# Nanobody design against a DNA ligase LigA-related protein from Bacillota

Target sequence: MNEEKIIEKLNRRQRQILVHSFLYYKLNESIIPDPTYDQWCMELVDLQEQYPELAKKTAYYNICQHFDRSGSGFFIKNYPPEIISTAFHLLYQHYKKRDLDLRFEDFIVRYGYYI

Starting nanobody, numbered sequentially along the chain: EVQLVESGGGLVRAGGSLRLSCAASLRTFFLGIYAVGWFRQDPGKEREFVAAISLLEGETSYPDSVKGRFTISKDNARNAVYLQMNNLKPEDTAVYYCAVIFWGELNSDDYDYWGQGTQVTVSS

This is the structural model for those sequences.
């Protein structure tokens, strides 16, 4: 796997875990099982340790370097806007499948967020 | 408000090929998704699993009915998923749906969010 593909994989895993960390720790919501989240955290840590110089070149290394083998995103205080937006759209679709009858902008107000 | 948009359907002769595309109207939507799948349905029949790919590791799943003829792939740069359908047969005629699953088995019949579908018609 060449360096460009490794950086692409790191960026994808970082963004994925940030989305689910936001849901869990900021919104008290979960759309994946807890063991799956824990596994993805450990896999990110392993990948960053395997390629430490490439990890430094990723968009969210400033946040994701602080994940460790105790394995959670509880330490994260501020999330990038793209992560917050993505998380809310996923959560909205999760609840729409479960008969939510609200517009998106009204839905996010439940969590104290505004467009 | 986020939509899954299928494209690439149409009419083709038996033995021909088509390539279907699936993209989300929000480009970052796939960042939180475990897998994308393709399903197909004839009028009055149950929906049939056709293919799926996990977005992180690229693991794929196919039923025997399409294995060797259909290939699912992902383009992370374009945030799109493709279904290449080769050696098409009249029995492949159906509406093809893109769907996403937050977590689960690739061949699950209970995906979390679905597109509108695109018609594929294979003539003799």
């Amino acid at each position: 796997m060449n360096e460009e593909k490794i950086i692409e994989k790191l960026n994808r895993r970082q963004r994925q875990i940030l989305v689910h960390s936001f849901l869990y720790y900021k919104l008290n919501e979960s759309i994946i099982p807890d063991p799956t989240y824990d596994q993805w955290c450990m896999e990110l840590v392993d990948l960053q340790e395997q390629y430490p110089e490439l990890a430094k070149k990723t968009a969210y290394y400033n946040i994701c370097q602080h994940f460790d083998r105790s394995g959670s995103g509880f330490f994260i205080k501020n999330y990038p806007p793209e992560i917050i937006s993505t998380a809310f759209h996923l959560l909205y679709q999760h609840y729409k499948k479960r008969d939510l009858d609200l517009r998106f902008e009204d839905f996010i107000v439940r969590y104290g967020y505004y467009i | 408000e986020v939509q899954l948009v299928e494209s690439g359907g149409g009419l083709v002769r038996a033995g021909g090929s088509l390539r279907l595309s699936c993209a989300a109207s929000l480009r970052t939507f796939f960042l939180g998704i475990y897998a994308v799948g393709w399903f197909r349905q004839d009028p009055g029949k149950e929906r049939e699993f056709v293919a799926a790919i996990s977005l992180l590791e690229g693991e794929t799943s196919y039923p025997d009915s399409v294995k060797g003829r259909f290939t699912i792939s992902k383009d992370n740069a374009r945030n799109a998923v493709y279904l290449q359908m080769n050696n098409l047969k009249p029995e492949d005629t159906a509406v093809y749906y893109c769907a996403v699953i937050f977590w689960g088995e690739l061949n699950s019949d209970d995906y979390d969010y679905w597109g509108q579908g695109t018609q594929v018609t294979v003539s003799s």

All structures and outcomes here come from computational prediction, and none has been measured in a laboratory.

## 1. Leu56Tyr

Leu56, in the nanobody's CDR2, rests against the target's Arg13 and Gln16. With tyrosine in its place, predicted affinity increases, and this becomes the working design. Tyr56 lies against target Lys9, Arg12 and Arg13, while nanobody Ile33 gains a backbone hydrogen bond to target Gln16. A broad ring probably covers the long stems of these basic side chains better than leucine does.

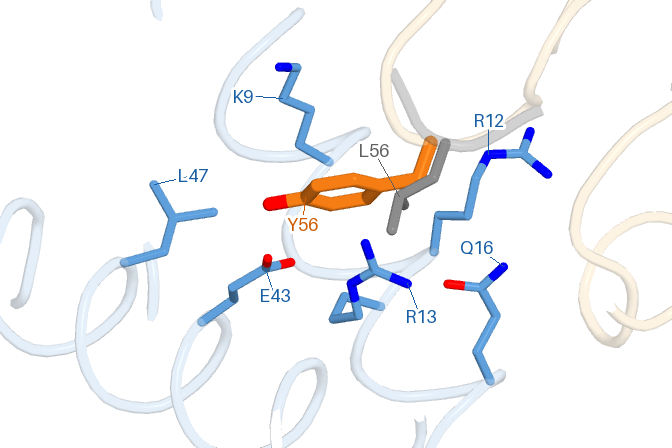
Leu56Tyr near target Lys9, Arg12, Arg13 and Gln16, with the old side chain gray, the new one orange and target residues blue. Throughout, dashed lines are the polar contacts of just the one model drawn; a bond that most other predictions lack is treated as absent in the text.

## 2. Tyr111Val+Tyr113Arg

In CDR3, Tyr111 makes a backbone hydrogen bond to target Lys97, and Tyr113 leans on target Gln93. The pair of changes is predicted to be strongly deleterious, and no reliable binding arrangement emerges. Removing both rings may unsettle the loop, and arginine adds positive charge near Lys97, but the effects cannot be separated.

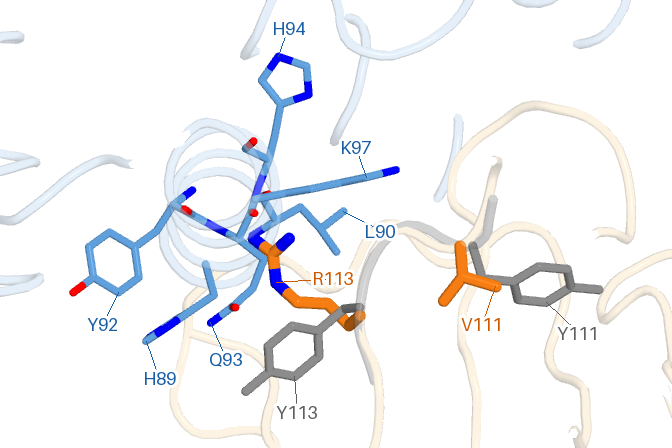
Tyr111Val+Tyr113Arg overlaid on the earlier pose, near target Gln93, His94 and Lys97.

## 3. Glu57Leu

Glu57 in CDR2 forms a salt bridge with target Arg13, although it also sits near the like-charged Glu43. Predicted affinity decreases sharply on changing it to leucine. Leu57 only grazes target Lys9, suggesting that a negative charge beside this basic patch is worth more than relief from Glu43.

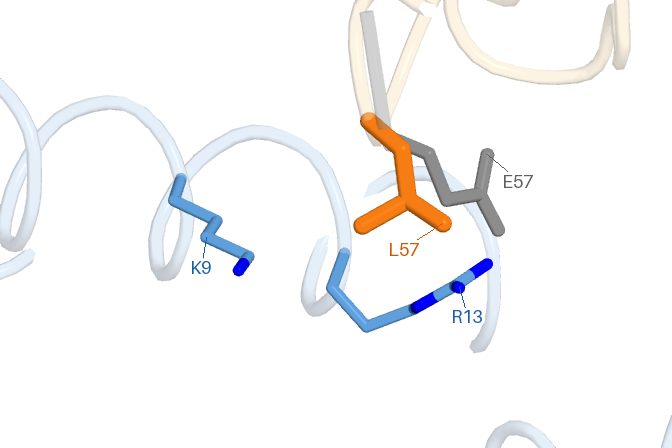
Glu57Leu beside target Lys9 and Arg13.

## 4. Trp103Tyr+Asp112Tyr

Trp103 in CDR3 covers target Ile32, Pro33, Thr36 and Trp40, while Asp112 pairs with target Lys97. Together the changes bring a large decrease in predicted affinity, leaving the nanobody's placement uncertain. Either the smaller ring at 103 or the missing charge at 112 could be responsible, or both.

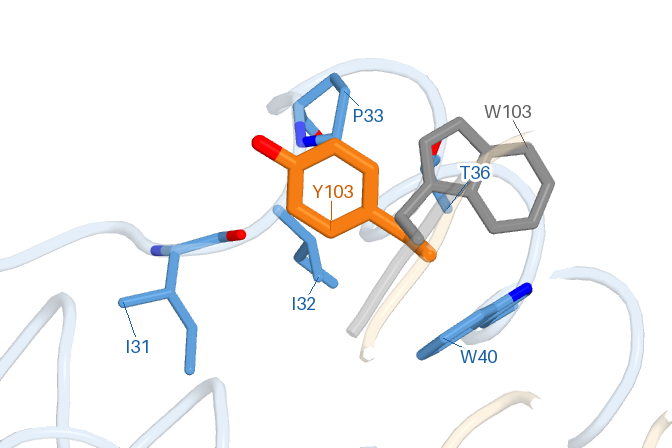
Trp103Tyr superimposed on the earlier pose, with target Ile32, Pro33, Thr36 and Trp40.

## 5. Tyr111Gln

Tyr111 reaches the target only through its backbone hydrogen bond to Lys97. Glutamine here is predicted to be highly deleterious, and the complex cannot be modelled with confidence. Since glutamine offers the same backbone, the contacts do not explain this. The ring may support the shape of CDR3.

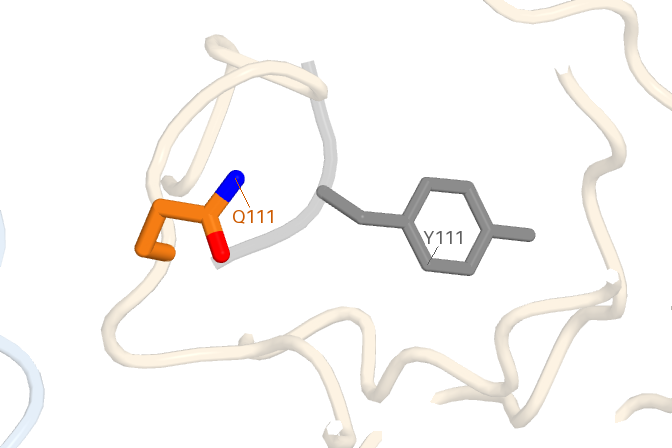
Tyr111Gln placed on the earlier pose, with no target residue close enough to draw.

## 6. Leu31Ile+Tyr34Phe

In CDR1, Leu31 lies against target Arg15, and Tyr34 just brushes target Trp40. The combination is predicted to be neutral, so the working design stays as it is. Ile31 touches Arg15 and Gln16, and Phe34 settles against Trp40. Nanobody Tyr56 trades target Lys9 and Arg12 for Trp40 and hydrogen bonds to Arg13 and Glu43, while Ile33 loses its bond to target Gln16. These gains and losses appear to cancel.

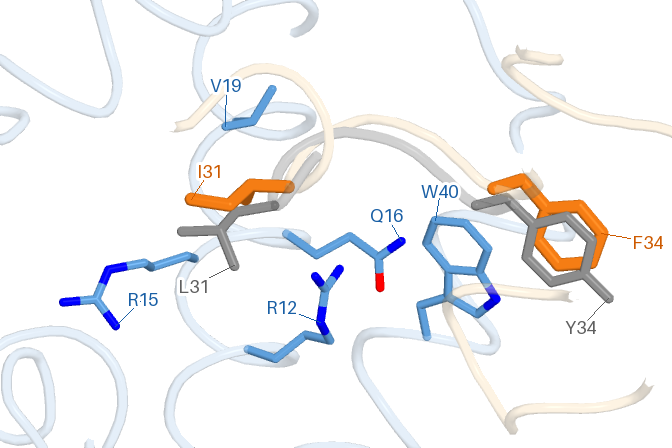
Leu31Ile+Tyr34Phe with target Arg15, Gln16 and Trp40.

## 7. Phe30Arg

Phe30 in CDR1 makes only glancing contact with target Arg12. With arginine, predicted affinity decreases steeply, and no dependable pose is found. So slight a contact hardly accounts for the loss. The ring may help organize CDR1, or the added charge may be repelled by the target's arginines.

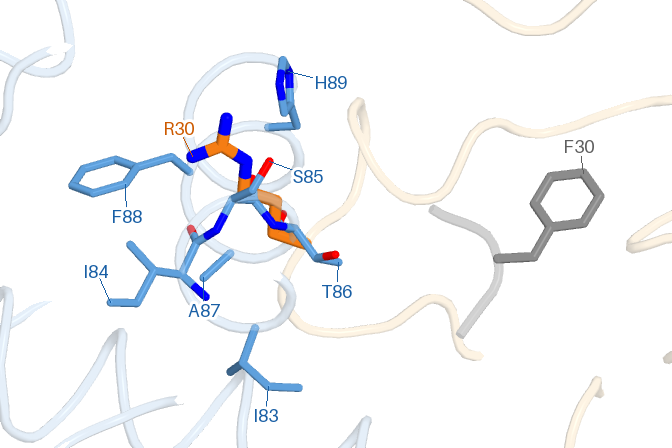
Phe30Arg overlaid on the earlier pose, with target residues Ile83 through His89.

## 8. Leu55Met

Leu55 in CDR2 both presses on target Arg12 and hydrogen-bonds to it through the backbone. Methionine is predicted to be deleterious, though less so than the earlier setbacks. Met55 keeps the hydrogen bond but loses the packing, perhaps because a flexible, unbranched chain fits the arginine less snugly.

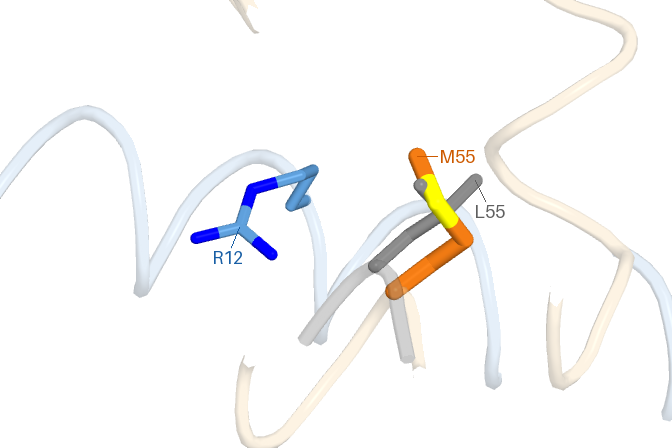
Leu55Met next to target Arg12.

## 9. Phe102Asp

Phe102 in CDR3 nestles among target Ile31, Leu90 and His94. Aspartate causes a large decrease in predicted affinity, with no trustworthy model of the complex. This largely nonpolar site probably needs a bulky hydrophobic partner, which a short, charged side chain cannot provide.

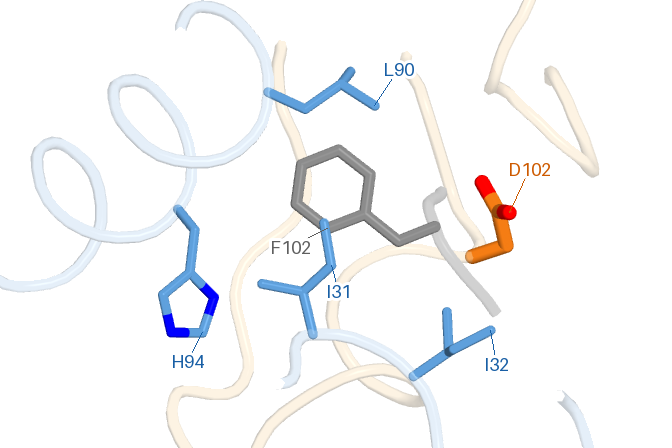
Phe102Asp set on the earlier pose, among target Ile31, Ile32, Leu90 and His94.

## 10. Asp112Lys

Asp112 in CDR3 forms a salt bridge with target Lys97. Reversing its charge is predicted to be strongly deleterious, and the nanobody has no well-defined position on the target. Attraction to Lys97 presumably turns into repulsion. Design 4 also lacks this aspartate, but here its replacement is the only change.

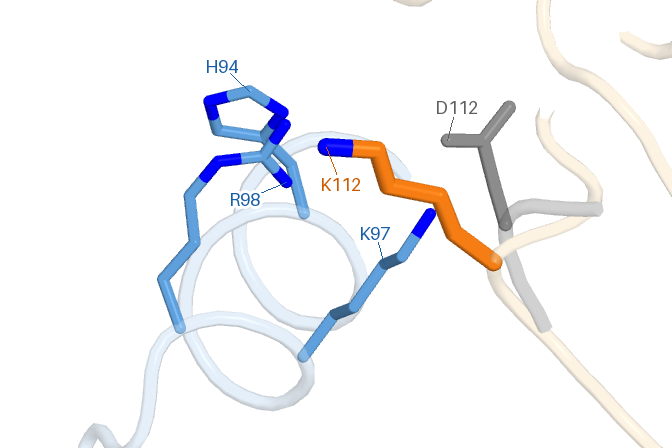
Asp112Lys superimposed on the earlier pose, near target His94, Lys97 and Arg98.

## 11. Tyr113Phe

The ring of Tyr113 in CDR3 sits against target Gln93. Removing its hydroxyl is predicted to be beneficial, and the change joins Leu56Tyr in the working design. Phe113 keeps the same contact. In CDR1, Phe30 gains a backbone hydrogen bond to target Arg12, and Ile33 loses its own to target Gln16. The hydroxyl seems dispensable, but the contacts give no clear reason for the gain.

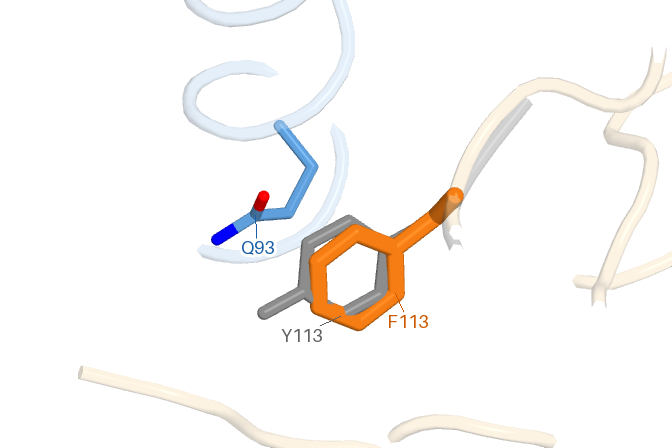
Tyr113Phe against target Gln93.

## 12. Tyr56Ser

In the current model, nanobody Tyr56 lies against target Arg13, Trp40 and Glu43, with hydrogen bonds to Arg13 and Glu43. Predicted affinity decreases greatly with serine. Ser56 touches only Arg13. It still has a hydroxyl, but apparently lacks the reach and surface area to span this site.

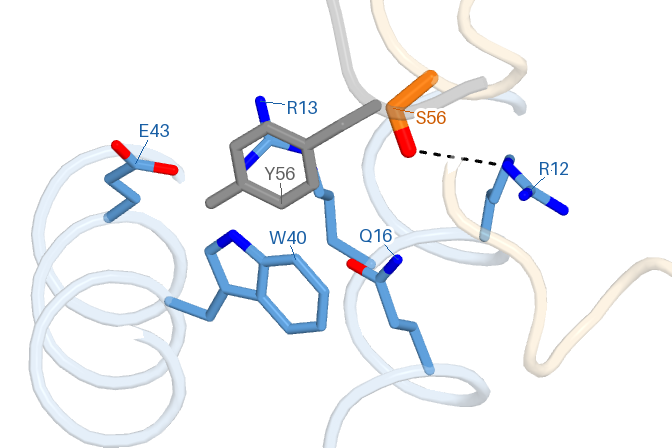
Tyr56Ser with target Arg13, Trp40 and Glu43.

## 13. Phe102Asn

Nanobody Phe102 links target Ile31, Leu90 and His94. Asparagine is predicted to be highly deleterious. Asn102 retains only Ile31, and nanobody Phe30 loses its backbone bond to target Arg12. Because neutral asparagine and charged aspartate both fare badly, the likely problem is the loss of hydrophobic bulk rather than charge alone.

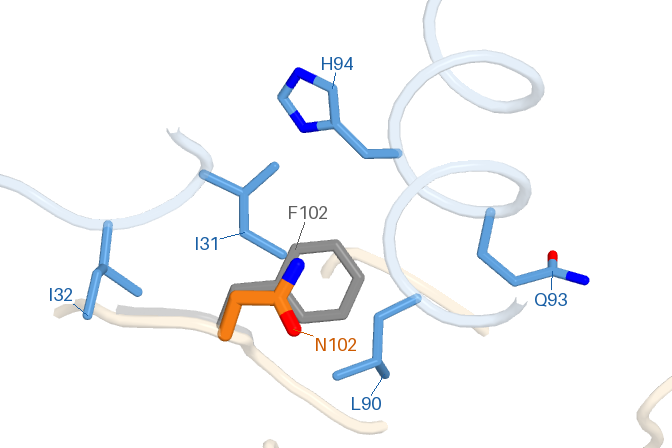
Phe102Asn among target Ile31, Leu90 and His94.

## 14. Trp103Met

Nanobody Trp103 spreads across target Ile32, Pro33, Thr36 and Trp40. With methionine, predicted affinity decreases sharply and the pose becomes unreliable. Hydrophobicity alone seems insufficient: this patch probably suits the wide, flat indole, which also fits the result with tyrosine in design 4.

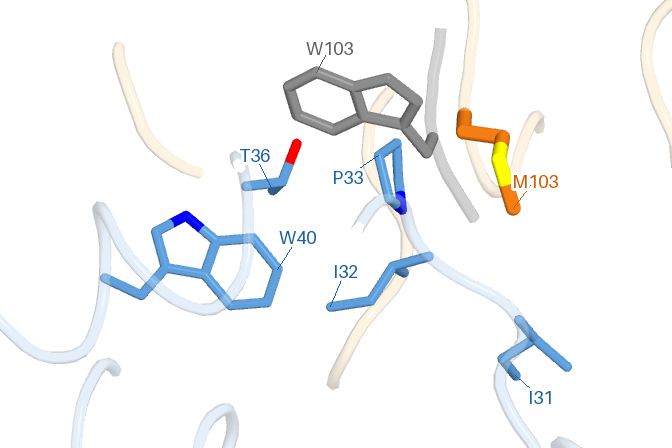
Trp103Met near target Ile32, Pro33, Thr36 and Trp40.

## 15. Ile33Gln

Ile33 in CDR1 makes a hydrophobic contact with target Leu90. The change to glutamine is predicted to be strongly deleterious, and no convincing complex results. A polar amide is probably a poor partner for Leu90, which nanobody Phe29 and Phe102 also meet with nonpolar side chains.

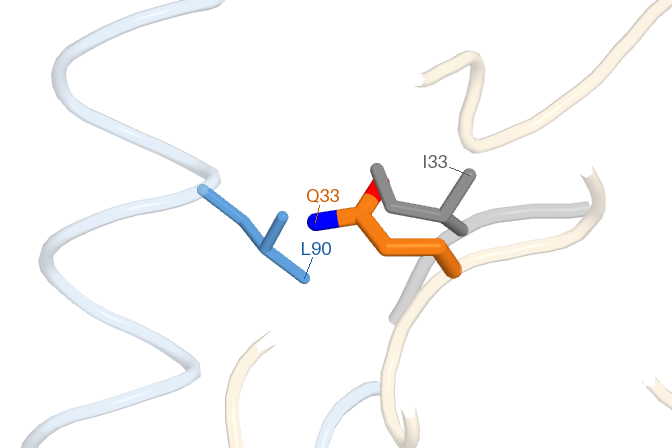
Ile33Gln beside target Leu90.

## 16. Tyr34Phe+Phe113Leu

Nanobody Tyr34 now rests on target Trp40, and Phe113 on target Gln93. A large decrease in predicted affinity follows the two changes. Phe34 has no consistent target contact, Leu113 still touches Gln93, and nanobody Asp112 gains packing against target Lys97. Tyr34Phe is tolerated in design 6, which casts suspicion on losing the ring at 113, but the backgrounds differ and neither change is isolated.

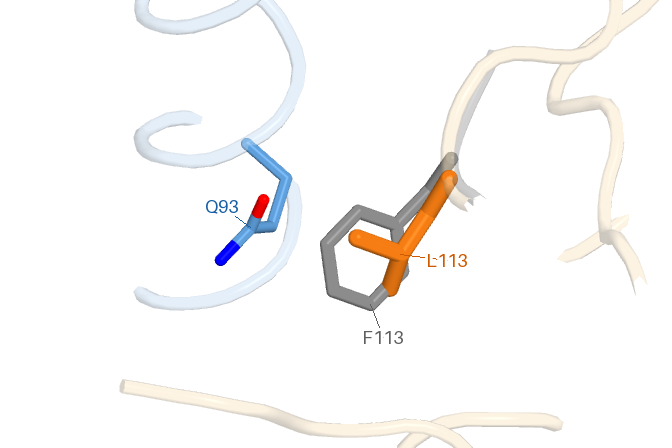
Phe113Leu next to target Gln93.

## 17. Phe30Tyr+Tyr56Arg

The backbone of nanobody Phe30 hydrogen-bonds to target Arg12, while Tyr56 engages target Arg13, Trp40 and Glu43. This pair is predicted to be highly deleterious, and the nanobody docks differently. Tyr30 makes no lasting contact, and Arg56 ends up near the like-charged target Arg15. Repulsion from the basic helix is plausible, although the hydroxyl at 30 may contribute too.

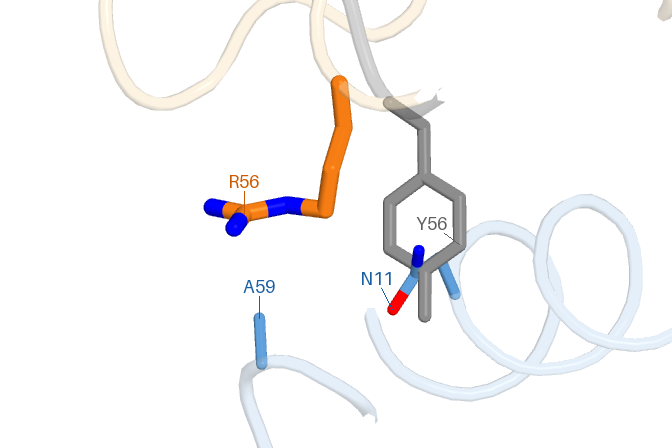
Tyr56Arg with the previous nanobody laid onto the new pose, near target Asn11 and Ala59.

## 18. Phe29Leu+Gly32Ser

In CDR1, Phe29 lies against target His89, Leu90 and Gln93, while Gly32 only skims target Val19, His20 and Leu90. Predicted affinity increases substantially, and both changes enter the working design. Leu29 keeps just Leu90. Ser32 makes a backbone hydrogen bond to target Gln16, and the backbones of nanobody Leu31 and Ile33 gain bonds to target Arg12, although Thr28 loses its hydrogen bond to target Thr86. A smaller residue at 29 and a less flexible one at 32 may seat the loop better, but neither can be credited alone.

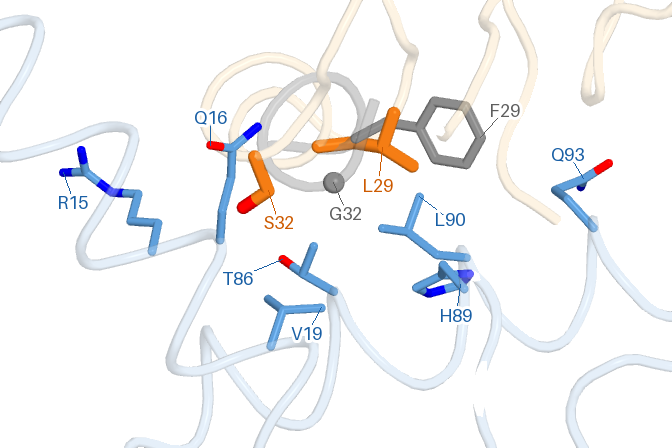
Phe29Leu+Gly32Ser with target Gln16, Val19, His89, Leu90 and Gln93.

## 19. Tyr56Asp

Nanobody Tyr56 now lies along target Lys9 and Arg13. With aspartate, predicted affinity decreases steeply. Asp56 forms a salt bridge with Arg13, but in CDR1, Leu31 and Ser32 lose their backbone bonds to target Arg12 and Gln16, and Tyr34 leaves target Trp40. Taken with leucine, serine and arginine, this suggests that a large, uncharged side chain matters more here than a complementary charge.

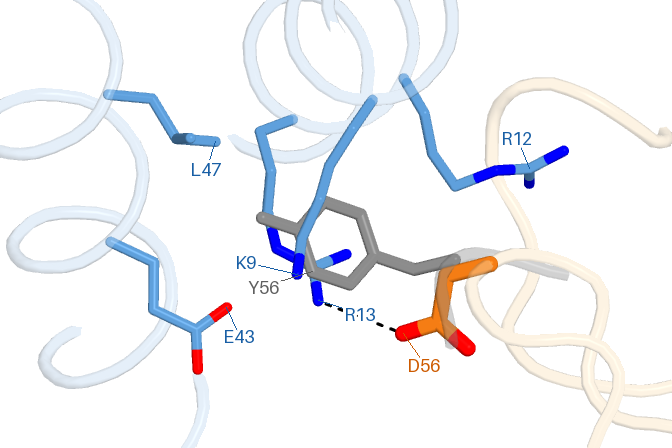
Tyr56Asp near target Lys9, Arg12, Arg13 and Glu43.

## The final design

Design 18 is the best overall, carrying Phe29Leu+Gly32Ser+Leu56Tyr+Tyr113Phe. Its predicted affinity is far above that of the starting nanobody, and its interface is modelled with confidence.

Final sequence: EVQLVESGGGLVRAGGSLRLSCAASLRTLFLSIYAVGWFRQDPGKEREFVAAISLYEGETSYPDSVKGRFTISKDNARNAVYLQMNNLKPEDTAVYYCAVIFWGELNSDDYDFWGQGTQVTVSS

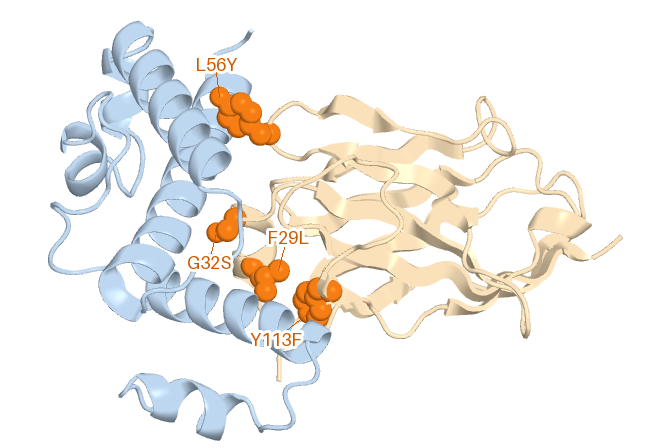
The whole final complex, with the target pale blue, the nanobody pale orange and side chains that differ from the start as orange spheres.

## What this target wants from a binder

The predictions favor a hydrophobic center. Target Leu90 is met by nanobody Leu29, Ile33 and Phe102, while Trp103 covers the patch formed by target Ile32, Pro33, Thr36 and Trp40. Keep position 33 nonpolar, 102 bulky and hydrophobic, and 103 a tryptophan.

Along the target helix bearing Lys9, Arg12, Arg13 and Gln16, they favor leucine at nanobody position 55, a large uncharged ring at 56, and a CDR1 backbone placed to hydrogen-bond with Arg12 and Gln16, as it is with Leu29 and Ser32 together. Glutamate is preferred to leucine at 57, although its salt bridge is absent from the final model. At target Lys97, the nanobody's Asp110 and Asp112 supply complementary charge, and nearby Gln93 suits phenylalanine at 113.

The predictions argue against adding positive charge near the target's basic residues, placing small polar side chains at 56 or 102, and removing the rings of nanobody Phe30 and Tyr111, which seem to matter despite little side-chain contact with the target.